# Fitting a minibinder to a bacterial VanZ-like protein

The site on this bacterial VanZ-like protein poses a mixed chemical problem. Its helices expose greasy side chains and small residues, interrupted by charged groups. A binder must cover the nonpolar surface without crowding it or leaving buried polar groups unpaired.

Target: MQTLARFGPPLLLMAVIFGLSAQPSLGTGLGTWDTILRKGAHMTEFGLLWWLWWRAFGYRRAAVAVVITLVYAASDELHQRFVDGRHGSPVDWLIDAAGVAVAIALTRRFRARASR

Starting binder: SEKEIITIKIYFNQFKIAGLIFQYAQVLDEIEENEGEDEERQEELERRAEELESEIVEQAFINIELKEELDELQ

Modelled complex:
């Protein structure tokens, strides 16, 4: 597989996530719905990011993909805190990690269905 | 309110971009798997990959425009 085709998608998603984190006041009008949508988007994005890195490694080194994804998630949470002046919290990073855990669980369920 | 509508659009646009990137990665895998086999399918897959690239860029610009609209209301 060509290097760009393997690593392009996860790098593209990281750029998208970075663009999102640069927006300091994204959801001020929705209250609870803003929280639900924001947390859902984070879980989806970081779950997908883990899968894209795992894919880039040829569906090997799943633990390496977790480490890369969670380190990037931590840097993203720190950047949001620094830029926004908001309280950064380990809870937000744990939500990102939960998204990764969901992605892992889904891939394990999908593989179980594919077995004969 | 207008702020709430724009905020919802921004989040749904972000979900759409994620879905497009997922599809793009899958199409790239199919291109590699089909290499040297069905030439007609190969051309179809490459066309789909180009369409997904264009859609991702388009949605990214829409995201930027929506964020600018929201900022003007604040």
């Amino acid at each position: 597989m060509q290097t760009l085709a393997r690593f392009g998608p996860p790098l593209l998603l990281m750029a998208v996530i970075f663009g999102l984190s640069a927006q300091p006041s994204l959801g001020t009008g929705l209250g609870t719905w803003d929280t639900i949508l924001r947390k859902g988007a984070h879980m989806t994005e970081f779950g997908l990011l883990w899968w894209l890195w795992w894919r880039a490694f040829g569906y090997r080194r799943a633990a390496v993909a977790v480490v890369i994804t969670l380190v990037y998630a931590a840097s993203d949470e720190l950047h949001q805190r620094f830029v926004d002046g908001r309280h950064g919290s380990p809870v937000d990073w744990l939500i990102d990690a939960a998204g990764v855990a969901v992605a892992i669980a889904l891939t394990r369920r999908f593989r179980a269905r594919a077995s004969r | 309110s207008e702020k709430e509508i724009i905020t919802i659009k921004i989040y749904f646009n972000q979900f759409k971009i994620a879905g497009l990137i997922f599809q793009y990665a899958q199409v790239l895998d199919e291109i590699e798997e089909n290499e040297g086999e069905d030439e007609e399918r190969q051309e179809e897959l490459e066309r789909r990959a180009e369409e997904l690239e264009s859609e991702i860029v388009e949605q990214a610009f829409i995201n930027i425009e929506l964020k600018e609209e929201l900022d003007e209301l604040q």

The 74-residue binder has two helices, the first making most of the contacts. Nothing here is measured in a lab: structures and outcomes alike are computed. Each mutant is made from, and compared with, the best design so far, called the parent.

## T7V/D71N

In the predictions, T7V/D71N appears to be neutral. Valine at binder position 7 keeps threonine's contact with target Leu30 and adds Leu26, but three other binder residues let go of Leu26, perhaps cancelling any gain. Position 71 loses only a faint contact. The parent stays.

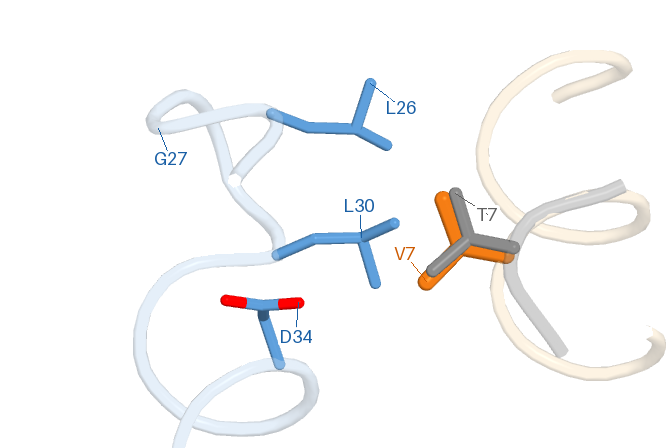
T7V near target Leu26 and Leu30, with the old side chain gray, the new one orange and target residues blue. Dashes in these pictures mark polar contacts in a single prediction; the text follows the consensus of the predictions, so the two can differ.

## Q14R

With Q14R, predicted affinity increases relative to the parent. The binder's glutamine lay against target Leu20. Arginine keeps that contact, adds Ala41 and forms a salt bridge with Glu45. It probably suits this spot because its hydrocarbon stem covers nonpolar surface while its positive tip reaches the carboxylate. This mutant becomes the parent.

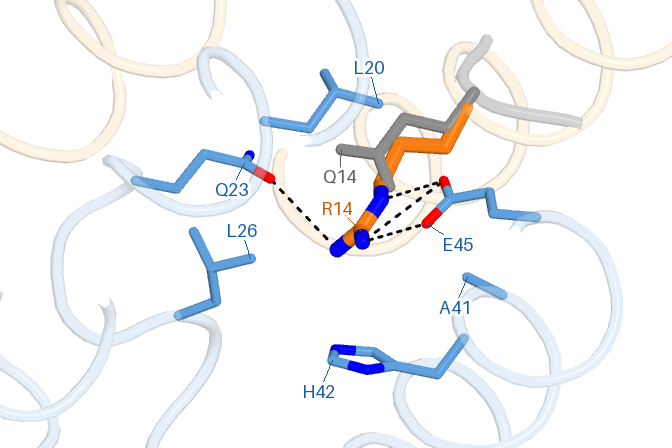
Q14R among target Leu20, Ala41 and Glu45.

## L28V/E32D

L28V/E32D leaves predicted binding flat. Both binder side chains get shorter: Val28 keeps target Ala5 but loses Pro9, and Asp32 only grazes target Gln2. These contacts near the target's N-terminus seem dispensable, and the parent is unchanged.

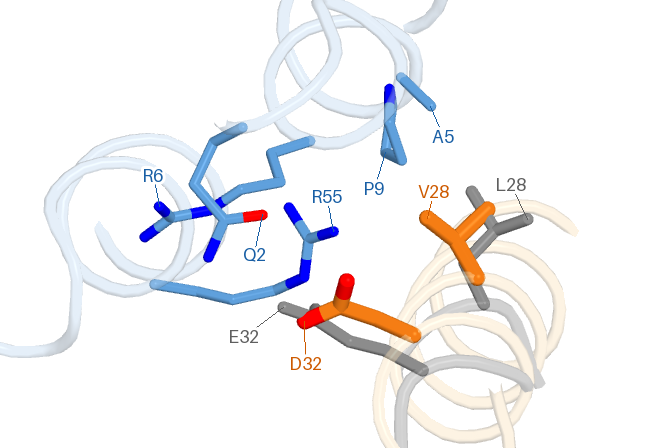
L28V/E32D beside target Gln2, Ala5 and Pro9.

## F15W/L28I/D29E/L70I

The modelled interface after F15W/L28I/D29E/L70I is plausibly less stable. Binder Trp15 keeps phenylalanine's contacts with target Gly40, Ala41 and Thr44, adding Leu37 and a hydrogen bond to Thr44. Glu29 retains the salt bridge to target Arg55 and gains a hydrogen bond to Tyr59. Meanwhile, Ile28 loses target Pro9 and Ile70 draws back from target Leu26. No single mutation can be blamed, but new contacts evidently do not guarantee improvement. The mutant is dropped.

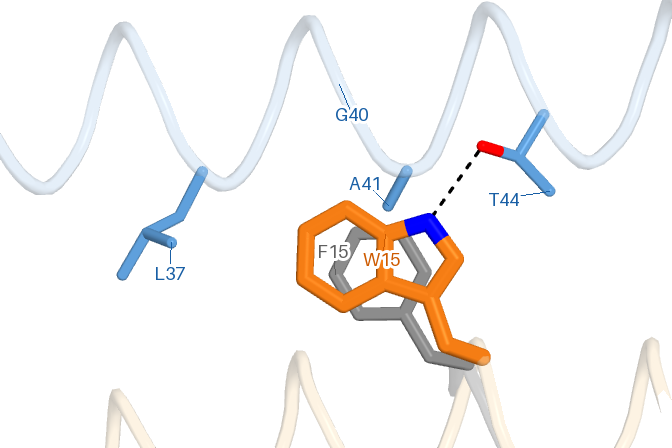
F15W against target Leu37, Gly40, Ala41 and Thr44.

## D29Q

Put simply, D29Q is predicted to make the binder stick less tightly. Its aspartate formed a salt bridge with target Arg55, whereas the longer, neutral glutamine merely brushes Arg55 and Tyr59. Losing a polar interaction without a replacement is the likely cost, so Asp29 stays.

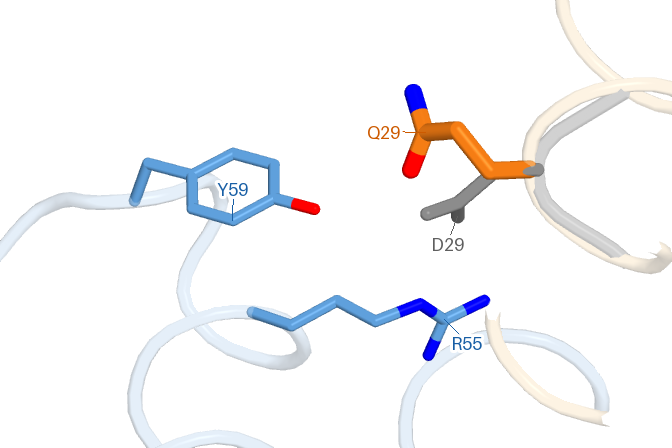
D29Q near target Arg55 and Tyr59.

## E4A/D29N/E55Q/D71E

With E4A/D29N/E55Q/D71E, the binder's hold is expected to tighten. Binder Asn29 trades the salt bridge for hydrogen bonds to target Arg55 and Tyr59, which glutamine did not make. Nearby, binder Ala25 and Gln26 gain contact with target Trp51. Ala4 still touches target Leu30 and adds a backbone-to-backbone hydrogen bond with Thr28, while binder positions 55 and 71 make no lasting contact. Asparagine's shorter reach may place its amide well, but the gain belongs to the whole set, and all four mutations are carried forward.

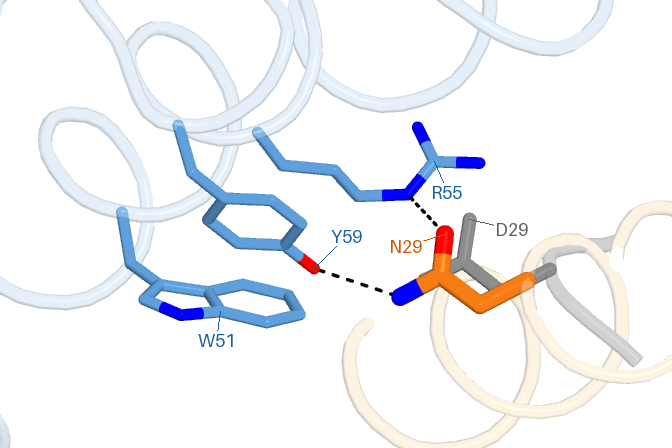
D29N beside target Trp51, Arg55 and Tyr59.

## I10T/A25I

By computation, I10T/A25I appears to compromise binding severely. Binder position 10 loses target Gln23. Binder Ala25 sat among target Pro9, Trp51 and Arg55; isoleucine adds Leu52 but loses the backbone hydrogen bond to Arg55. Binder Ile21, Phe22 and Gln26 each lose a contact too, suggesting that the branched side chain wedges the surfaces apart, though I10T may contribute. The parent stands.

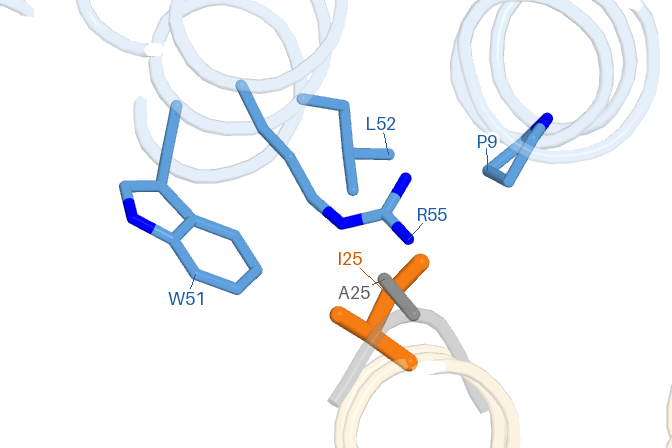
A25I among target Pro9, Trp51, Leu52 and Arg55.

## A25P/Q74E

For A25P/Q74E, predicted affinity falls far below the parent's. Binder Pro25 keeps alanine's contacts and adds target Leu52, but binder Ile17, Ile21 and Gln26 lose target Val16, Leu12 and Trp51, respectively. Position 74 skims the target both before and after. Proline is bulkier than alanine and lacks the backbone NH that a helix needs, so it is the likelier cause. Neither mutation is kept.

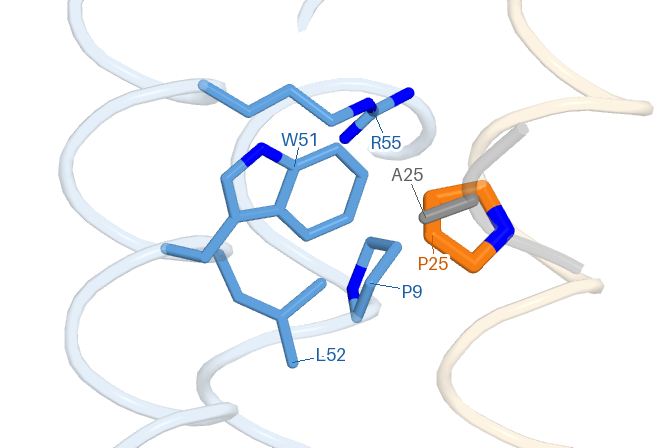
A25P among target Pro9, Trp51, Leu52 and Arg55.

## F15M

F15M brings predicted binding down. Binder Phe15 lay across target Gly40, Ala41 and Thr44; methionine loses Gly40 and touches Glu45 instead. Glycine leaves a shallow patch on a helix, which a flat ring probably covers better than a flexible chain. Phenylalanine is retained.

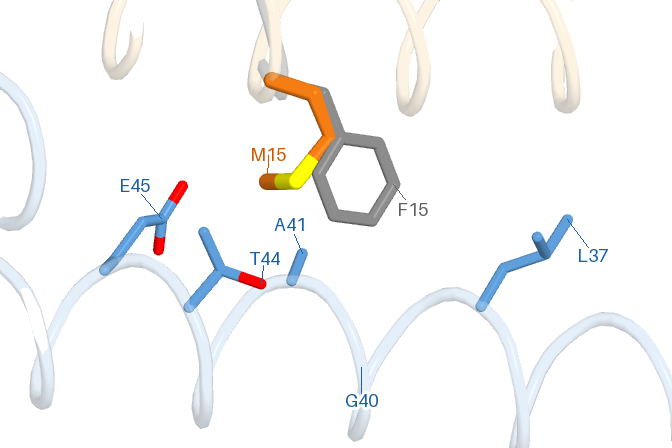
F15M beside target Gly40, Ala41, Thr44 and Glu45.

## K3E/A60I

After K3E/A60I, the computed interface is plausibly more stable. Binder Lys3 rested on target Thr28, whereas Glu3 only grazes Gly27. On the binder's second helix, Ile60 makes a faint contact with target Val16 that alanine lacked. These small changes do not explain the gain. The pair joins the parent.

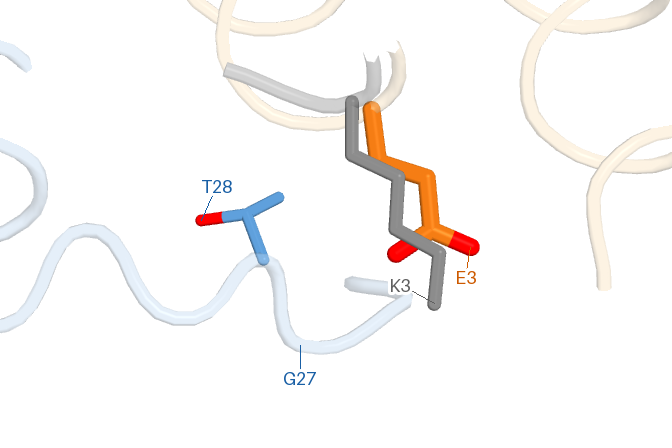
K3E near target Gly27 and Thr28.

## Y24W/Q26L

Y24W/Q26L is predicted to leave the binder sticking about as well as before. The larger ring at binder position 24 extends from target Pro9 to Gly8 and Leu12, while leucine at binder position 26 meets target Trp51 as glutamine did. Extra hydrophobic surface brings no evident reward here, and the parent remains.

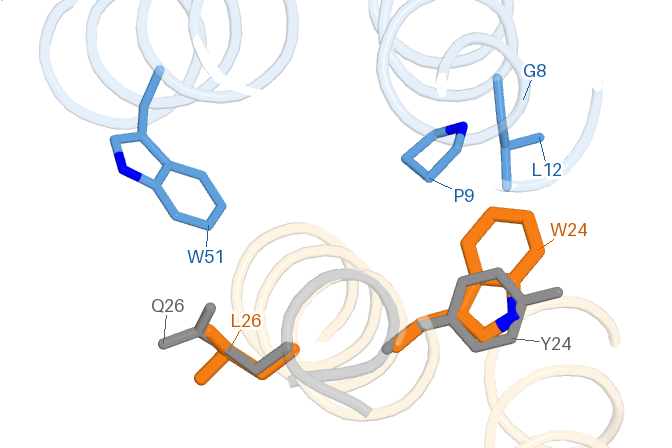
Y24W/Q26L with target Gly8, Pro9, Leu12 and Trp51.

## I5T/K67Q

With I5T/K67Q present, the binder's grip is expected to hold. Binder position 5 has no stable contact either way. Binder Lys67 hydrogen-bonded to the backbone of target Leu20 and lay against Gln23; glutamine only brushes Leu20 and Ala22. That hydrogen bond seems to matter little, perhaps because water can replace it. The parent is kept.

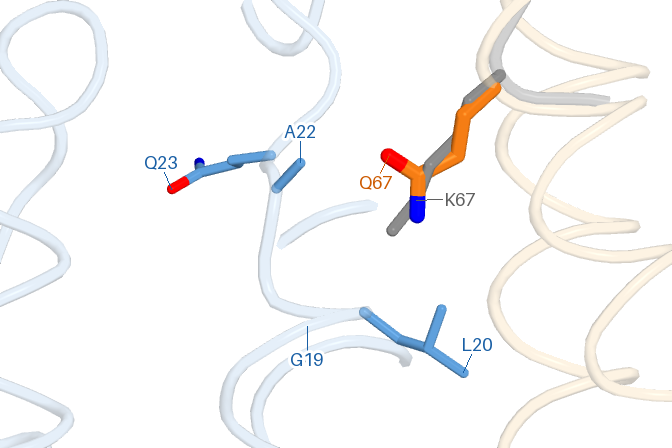
K67Q near target Leu20, Ala22 and Gln23.

## T7V/A18L/N29D/E72K

In the model, T7V/A18L/N29D/E72K appears to weaken binding. Binder Val7 swaps target Thr28 for Leu26, and Lys72 stays clear of the target. Binder Leu18 presses on target Thr44, Glu45 and Leu48, where alanine made little contact. Asp29 restores the salt bridge to target Arg55 and keeps the Tyr59 hydrogen bond, yet binder Gln26 loses target Trp51. Crowding at 18 or the change at 29 could be responsible. The set is discarded.

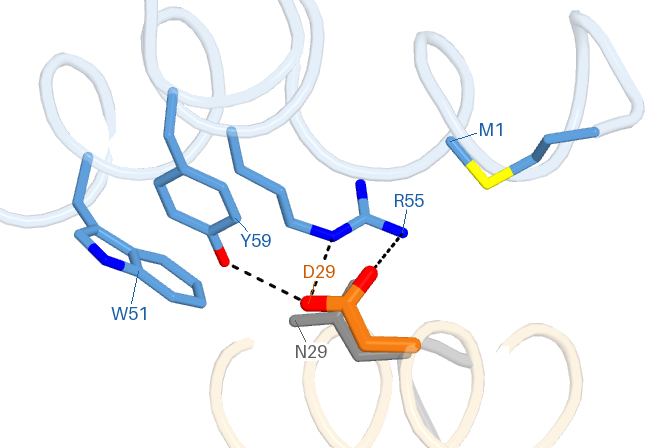
N29D with target Trp51, Arg55 and Tyr59.

## N29D/K67H

With N29D/K67H, predicted affinity decreases relative to the parent. Binder His67 hydrogen-bonds to target Gln23 instead of the Leu20 backbone. Asp29 again pairs with target Arg55, while binder Tyr24 loses target Pro9 and Gln26 loses Trp51. The recurring loss at Trp51 hints that asparagine seats this end of the helix better, although K67H clouds the comparison. The parent stays.

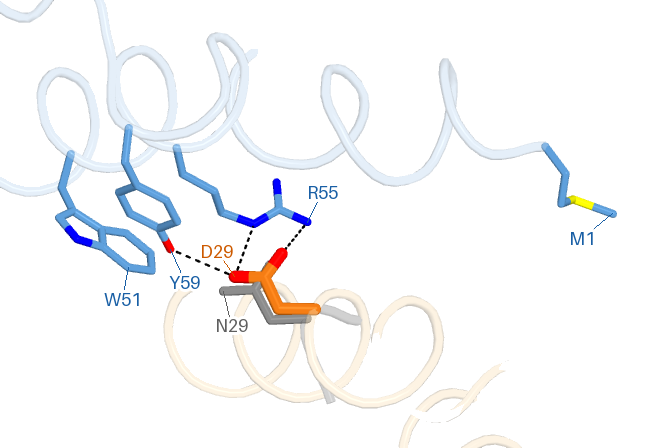
N29D beside target Trp51, Arg55 and Tyr59.

## T7R/F22S

T7R/F22S sends predicted binding sharply down. Binder Arg7 swaps target Thr28 for Leu26, keeps Leu30 and finds no salt bridge. Binder Phe22 covered target Leu48 and Trp51, but serine reaches only Leu48, and Gln26 also loses Trp51. Uncovering that large ring is a likely cost, and a charge beside leucines may add to it. Both mutations are left behind.

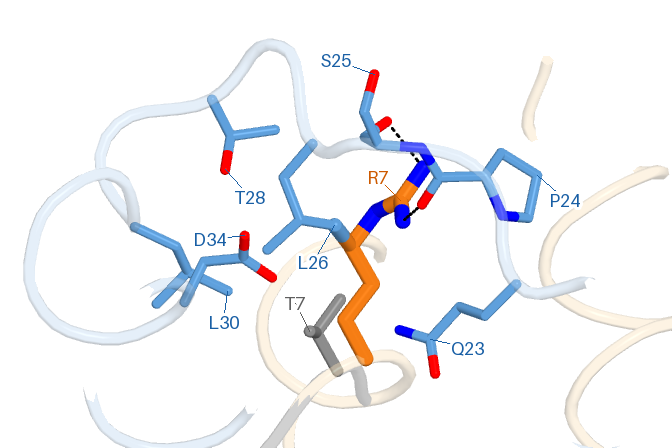
T7R near target Leu26, Thr28 and Leu30.

## F15N/N63M

The interface after F15N/N63M is predicted to be much less stable. Binder Met63 touches target Leu20 as asparagine did. Binder Asn15, however, gives up target Gly40 and Thr44 and scarcely reaches Ala41. Together with F15M, this suggests that the patch needs broad nonpolar cover, which a small amide cannot supply. The parent stands.

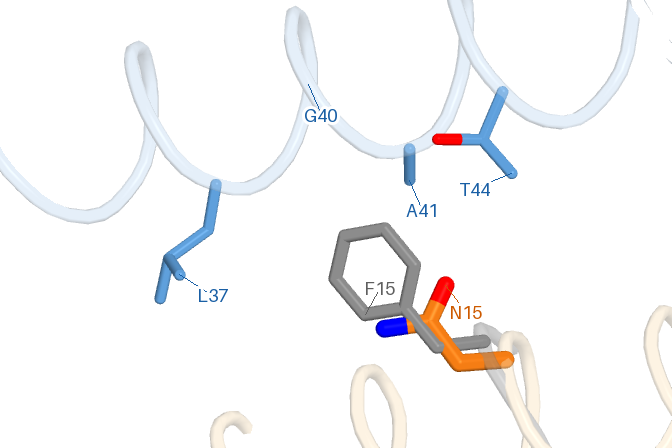
F15N facing target Gly40, Ala41 and Thr44.

## R14Q/N29D

R14Q/N29D is predicted to make the binder stick far less tightly. Binder Gln14 keeps target Leu20 but loses the Glu45 salt bridge. Asp29 regains its bridge to target Arg55 without the Tyr59 hydrogen bond, and binder Gln26 again loses target Trp51. The result agrees with the earlier gain from Q14R alone and suggests that the two salt bridges are not interchangeable. Arg14 and Asn29 are retained.

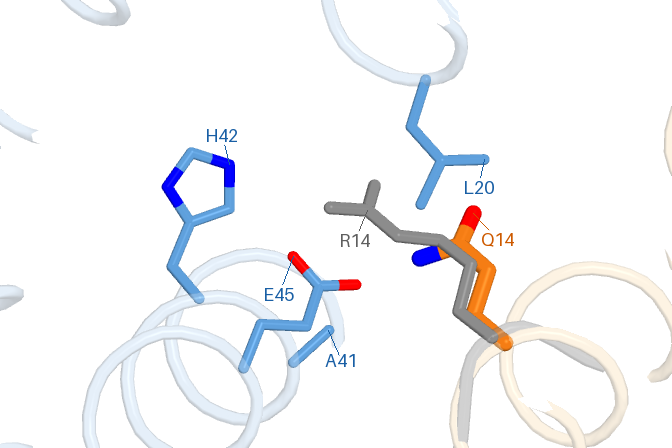
R14Q near target Leu20 and Glu45.

## I8S/F12Y/I21V/Q74N

With I8S/F12Y/I21V/Q74N, the binder's hold is expected to loosen. Binder positions 8 and 12 lose only faint contacts with target Leu37. Binder Ile21 spanned target Leu12, Leu13 and Leu48, but the shorter valine reaches only Leu48. Binder Asn74 loses glutamine's hydrogen bond to the backbone of target Leu26. An underfilled leucine cluster is a plausible cause, though not an isolated one. The parent is kept.

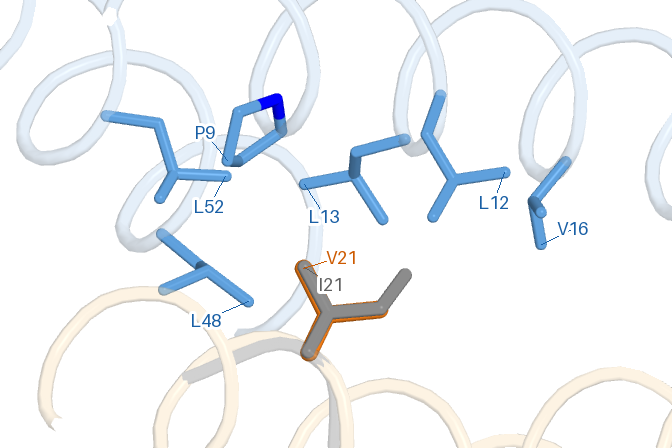
I21V among target Leu12, Leu13 and Leu48.

## The final design

The best design carries K3E/E4A/Q14R/D29N/E55Q/A60I/D71E. It is predicted to bind far better than the starting binder, with a confidently modelled interface.

Final binder: SEEAIITIKIYFNRFKIAGLIFQYAQVLNEIEENEGEDEERQEELERRAEELESQIVEQIFINIELKEELEELQ

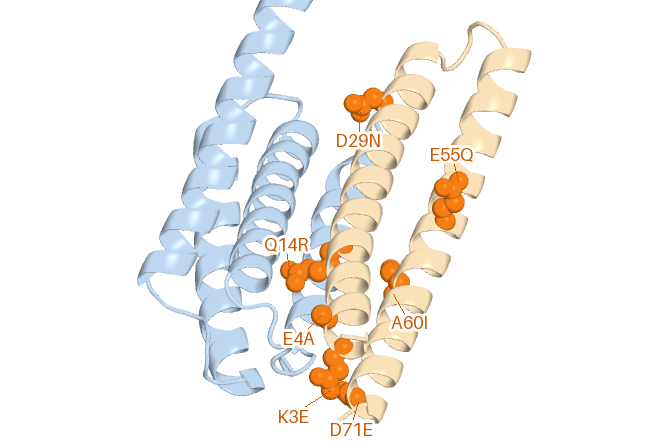
The final complex, with the target pale blue, the binder pale orange and side chains that differ from the start as orange spheres.

## What this target wants

The predictions favor a first helix with closely fitted nonpolar side chains: Phe15 over target Gly40, Ala41 and Thr44, Ile21 among the target's leucines, Phe22 on target Leu48 and Trp51, and a small Ala25 between target Pro9 and Trp51. Of these, only position 15 is tested alone. Binder Tyr11, never mutated, hydrogen-bonds to target Asp34 and lies against Leu37 and Arg38.

Polar groups appear to need precise placement. The clearest gain is binder Arg14, paired with target Glu45. At binder position 29, the predictions lean toward asparagine hydrogen-bonded to target Arg55 and Tyr59, even over an aspartate salt bridge, though that comparison always involves other mutations.

The predictions argue against methionine or a small polar residue at binder position 15, glutamine at 14 or 29, and, less certainly, bulk or proline at 25 and smaller side chains at 21 and 22. Positions 24, 26, 28 and 32 tolerate the substitutions tried, with no predicted benefit.